Student: How does a nanobody grip a helical surface where a few leucines lie among many charged and polar side chains? Covering those groups costs them their water, so they need new partners. The target is a YdcH family protein from Nitrospirota.

Its sequence is: MMTDDQIADQLRTSSREYRELEDSHHQLDAELQRLLKHHVLTPQEEVLKKQLQVEKLAKKDRMAAMVRDHRHTVEEASTTG

The starting nanobody is: QWQLVESGGGLVQAGGSLRLSCTASGFTFSIYTMGWYRQTAGNEREWVAFILSSGLTFYADSVKGRFTISRDNAKNTVYLQMNSLKPEDTAVYYCATGGLGDYDSGGLDDYWGQGTPVTVSS

Tutor: All structures and outcomes here are computed, and none has been checked by experiment. Numbering runs sequentially along each chain, not by an antibody scheme. In the binder's first loop, CDR1, Thr28, Ile31 and Tyr32 gather around target Glu20. In CDR2, Phe50 and Phe58 cover target Leu48, while Ser53 and Ser54 hydrogen-bond to target Glu55. Thr97 in CDR3 bonds to target Gln27. Each trial makes replacements in the best design so far, the parent.

Student: What comes of I31V/Y103R?

Tutor: Predicted affinity is lower. In the parent, binder Ile31 rests against target Glu20 and Leu21, with its backbone bonded to Lys59, while Tyr103 in CDR3 has no lasting contact. The variant cannot be placed reliably. Valine's shorter reach may matter, but this trial cannot separate the two replacements.

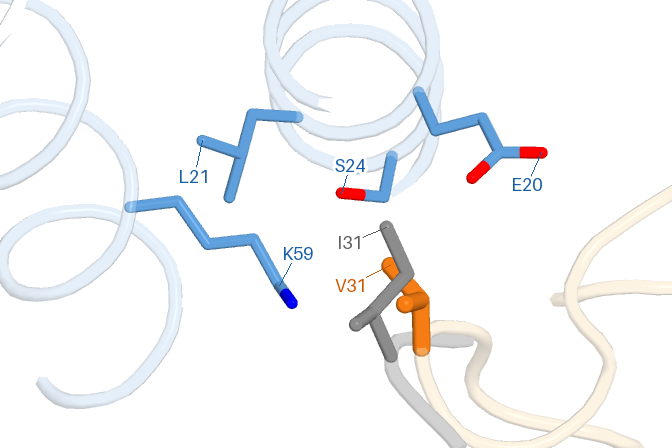
I31V, with the old side chain gray, the new one orange, and target Glu20, Leu21, Ser24 and Lys59 blue. Throughout, dashed lines are the polar contacts of just the one model drawn; the discussion ignores those that don't recur across predictions.

Student: And I31T/L100G?

Tutor: It is a poorer predicted binder, with no dependable binding mode. Threonine puts a smaller, more polar group where Ile31 meets target Glu20 and Leu21. Binder Leu100 has no regular partner, though glycine could loosen CDR3. Either might be responsible.

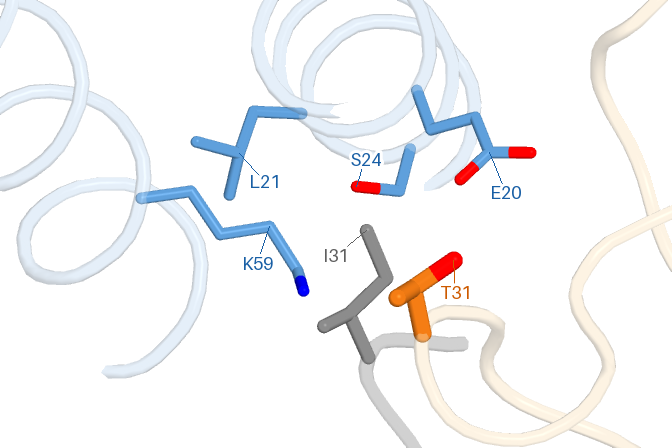
I31T beside target Glu20, Leu21, Ser24 and Lys59.

Student: What about Y103R alone?

Tutor: Predicted affinity is much higher, and this becomes the parent. Neither tyrosine nor arginine holds a steady contact here, although binder Phe58 gains packing against target Glu45. Positive charge may suit this acid-rich site, but the contacts do not explain so large a gain. The result also points to I31V as the liability in the first trial.

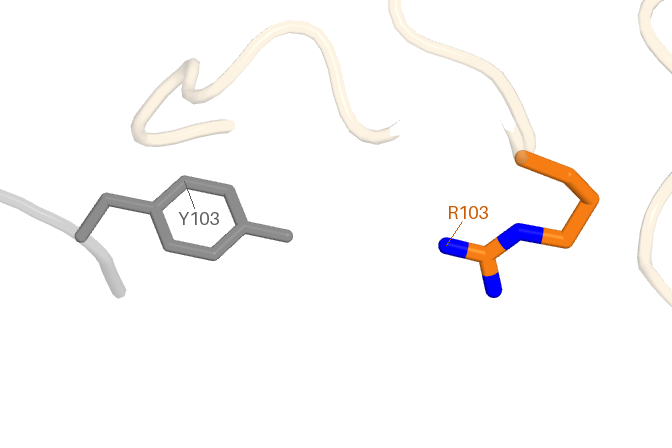
Y103R, with the old binder laid onto the new pose and no target residue near enough to draw.

Student: How does L52H/D109H fare?

Tutor: This is a much poorer predicted binder, and its placement is uncertain. The binder's Leu52, in CDR2, lies against target Gln51, Leu52 and Glu55, and a polar histidine ring may fit their hydrocarbon portions badly. Binder Asp109 in CDR3 lacks a stable contact, but its replacement could contribute too.

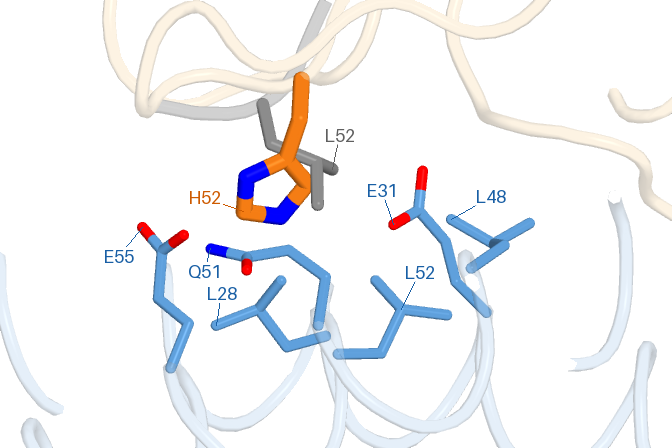
L52H among target Leu28, Glu31, Leu48, Gln51, Leu52 and Glu55.

Student: What does G101S do in CDR3?

Tutor: It leaves predicted affinity lower. Glycine just grazes target Arg34, and serine finds no consistent partner. Elsewhere, binder Phe58 trades target Glu45 for Val47. The loop may prefer glycine's backbone freedom to an unpaired hydroxyl.

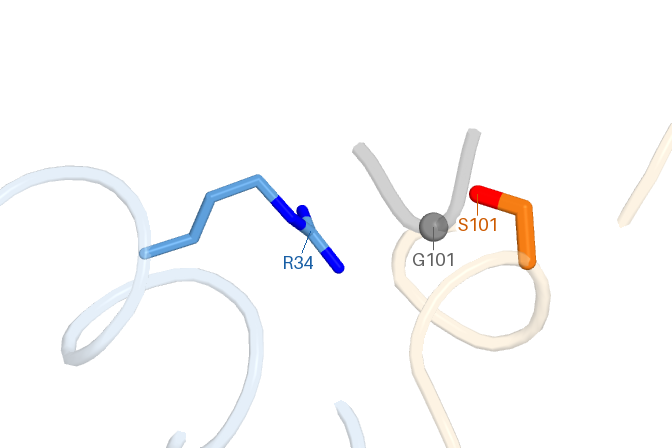
G101S near target Arg34.

Student: And I31V/D110N?

Tutor: Predicted affinity is far lower, and no trustworthy pose emerges. Valine trims the side chain that meets target Glu20, while asparagine removes a CDR3 charge with no steady target partner. The earlier valine result casts suspicion on position 31, without clearing D110N.

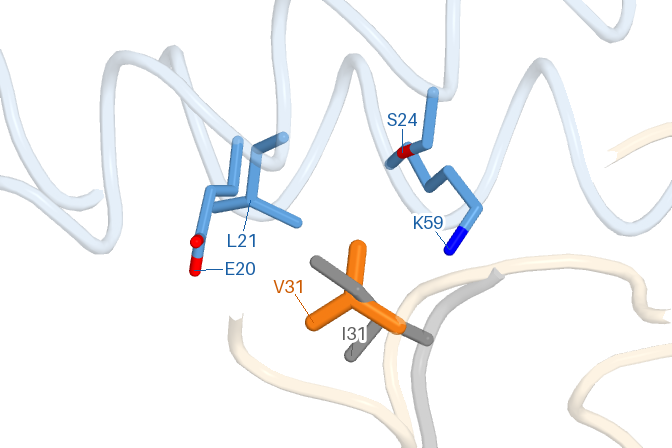
I31V facing target Glu20, Leu21, Ser24 and Lys59.

Student: What happens with Y32K/F50L?

Tutor: The pair gives a much poorer predicted binder. In the parent, Tyr32 hydrogen-bonds to target Asp23 and lies across Asp23, Ser24 and Gln27, while Phe50 covers target Leu48. Lysine could in principle pair with an acid, but the variant has no convincing pose. Losing two broad aromatic surfaces is a plausible cause.

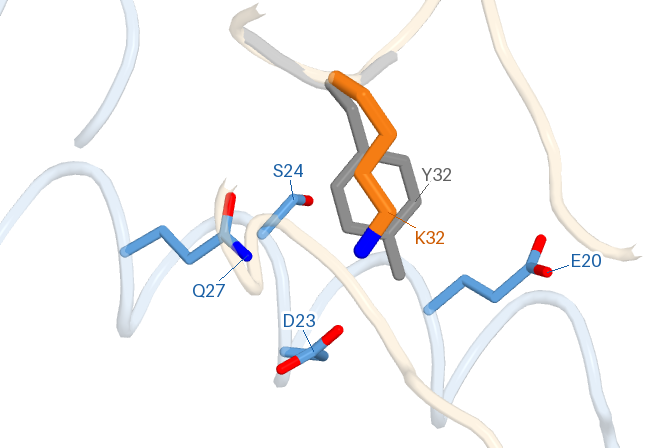
Y32K laid onto the parent's pose, with target Glu20, Asp23, Ser24 and Gln27.

Student: How about Y32M/T97P?

Tutor: Predicted affinity is much lower, with the binding geometry unresolved. Both replacements remove hydroxyls, from residues that bond to target Asp23 and Gln27 respectively. Proline also constrains the backbone at the base of CDR3. How the loss divides between them is unknown.

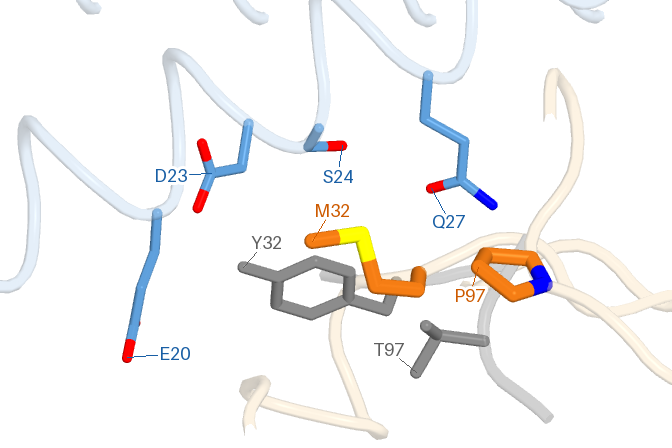
Y32M/T97P with target Glu20, Asp23, Ser24 and Gln27.

Student: What follows from S54V?

Tutor: It is a far poorer predicted binder. Ser54 in CDR2 hydrogen-bonds to target Gln51 and Glu55, which a valine side chain cannot do, and the variant settles into no reliable pose. This single replacement suggests that the spot needs a small polar group.

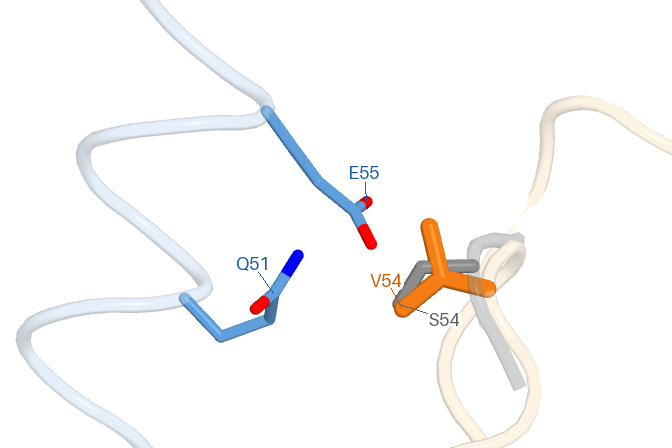
S54V beside target Gln51 and Glu55.

Student: And I31T/R103Y?

Tutor: Predicted affinity ends up far lower, without a credible pose. This undoes the favorable arginine in CDR3 and also alters the CDR1 residue that touches target Glu20 and Lys59, so both replacements may cost something.

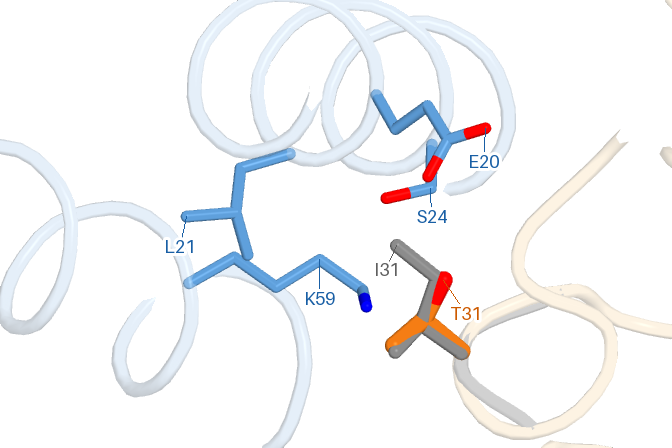
I31T laid onto the parent's pose, near target Glu20, Leu21, Ser24 and Lys59.

Student: Where does I31V/D110Q stand?

Tutor: It is a much poorer predicted binder, again with no clear placement. Binder Asp110 has no steady contact to lose, and glutamine fares like asparagine. Both trials share the shortened side chain opposite target Glu20, but both also lose the same charge.

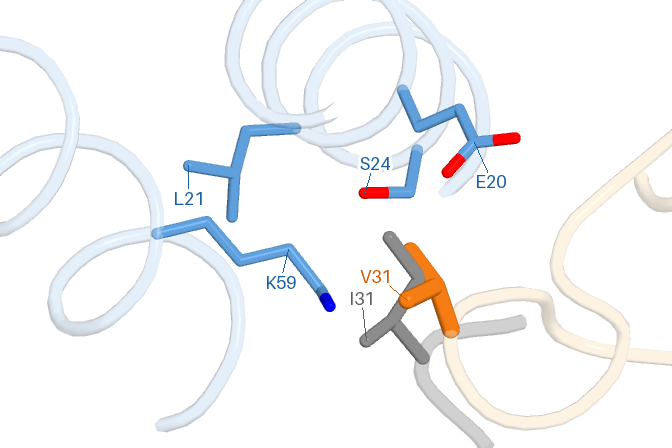
I31V with target Glu20, Leu21, Ser24 and Lys59.

Student: What does T33Y do in CDR1?

Tutor: Predicted affinity is much lower. Threonine only brushes target Leu28, whereas tyrosine packs against it. However, neighboring binder Tyr32 loses its packing with target Asp23 and Gln27, and binder Phe58 loses Glu45. The larger ring seems to gain its contact by disturbing others.

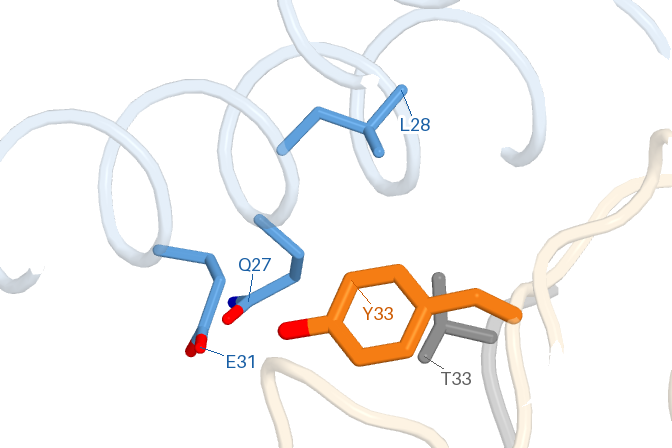
T33Y near target Gln27, Leu28 and Glu31.

Student: And G98E in CDR3?

Tutor: That makes a poorer predicted binder. Glycine skims target Gln27 and Glu31, while glutamate bonds to Ser24 and leans on Gln27 and Leu28. The pose moves: binder Tyr32 gains a bond to the backbone of target Glu20 but leaves Gln27, and binder Phe58 exchanges Gln44 and Glu45 for Val47 and Gln51. The shift, or an extra acid near target Glu31, may outweigh the new contacts.

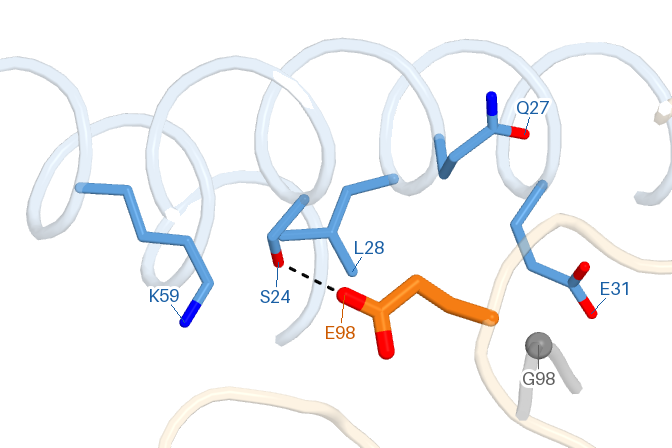
G98E among target Ser24, Gln27, Leu28, Glu31 and Lys59.

Student: What about I31T by itself?

Tutor: Predicted affinity is far lower, and the complex cannot be modelled with confidence. Threonine keeps the backbone group that bonds to target Lys59, so the likely problem lies in the side chain. Isoleucine's nonpolar bulk against target Glu20 may hold CDR1 in position, which also fits the valine results.

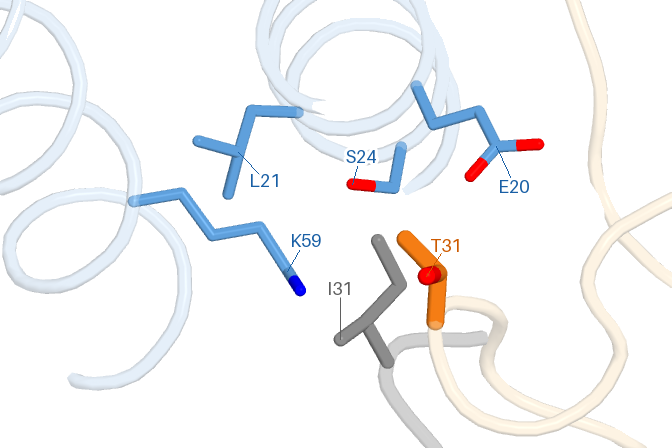
I31T opposite target Glu20, Leu21, Ser24 and Lys59.

Student: How does F58N/L108N turn out?

Tutor: It is a better predicted binder and becomes the parent. Phe58 in CDR2 lies against target Gln44, Glu45 and Leu48, whereas asparagine hardly reaches Leu48. Position 108 in CDR3 has no stable contact before or after. Polar amides may suit these surroundings, but the local contacts do not explain the gain, and neither replacement can take sole credit.

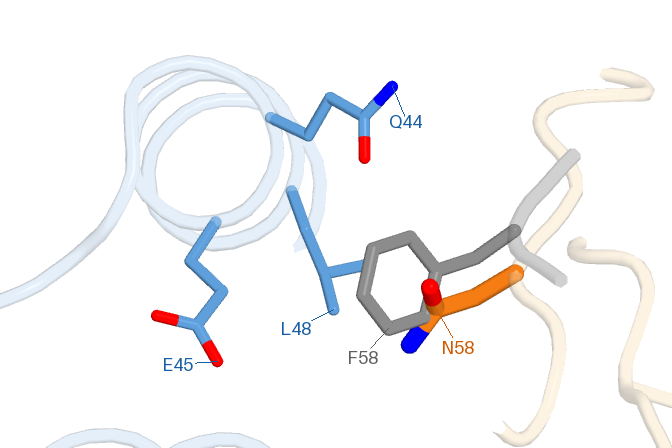
F58N beside target Gln44, Glu45 and Leu48.

Student: And Y111N?

Tutor: Predicted affinity is essentially unchanged, so the parent stays. This CDR3 tyrosine makes only glancing contact with target Asp23, and asparagine makes none that persists. The ring apparently contributes little.

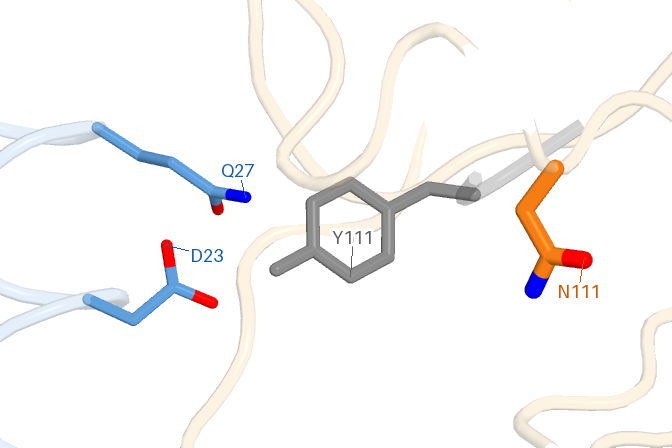
Y111N near target Asp23 and Gln27.

Student: Which design comes out best overall?

Tutor: The one carrying F58N/Y103R/L108N. It is a far better predicted binder than the start, with an interface modelled at moderate confidence.

Its sequence is: QWQLVESGGGLVQAGGSLRLSCTASGFTFSIYTMGWYRQTAGNEREWVAFILSSGLTNYADSVKGRFTISRDNAKNTVYLQMNSLKPEDTAVYYCATGGLGDRDSGGNDDYWGQGTPVTVSS

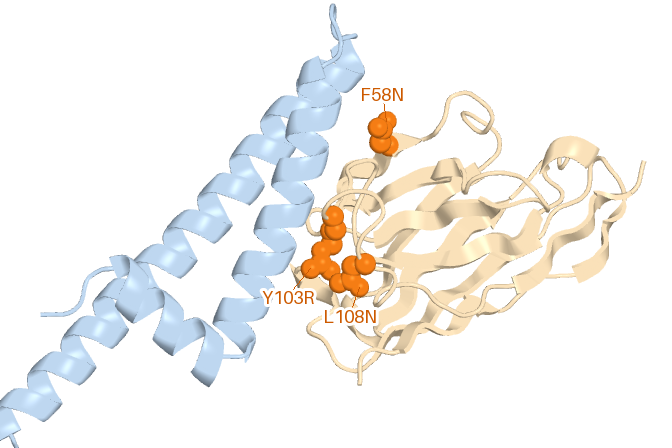
The whole final complex, with the target pale blue, the binder pale orange, and side chains that differ from the start as orange spheres.

Student: So what does this target want from a binder?

Tutor: The predictions favor close packing bordered by neutral hydrogen-bonding groups. In CDR1, that means nonpolar Ile31 against target Glu20, Thr28 bonding to the same acid, and aromatic Tyr32 bonding to target Asp23. In CDR2, hydrophobic Phe50 meets target Glu31 and Leu48, and Leu52 and Leu56 meet target Gln51. Small, polar Ser53 and Ser54 bond to target Glu55. In CDR3, Thr97 and the Gly98 backbone bond to target Gln27, and the backbones of Leu100 and Gly101 to target Glu31.

The predictions also favor binder Arg103, and Asn58 with Asn108, despite little direct contact. They disfavor shrinking Ile31, putting valine in place of Ser54, and the larger side chains tried at binder positions 33, 98 and 101, even when these add contacts. Keeping binder Tyr32, Phe50, Leu52 and Thr97 also looks prudent, though that evidence comes only from paired replacements.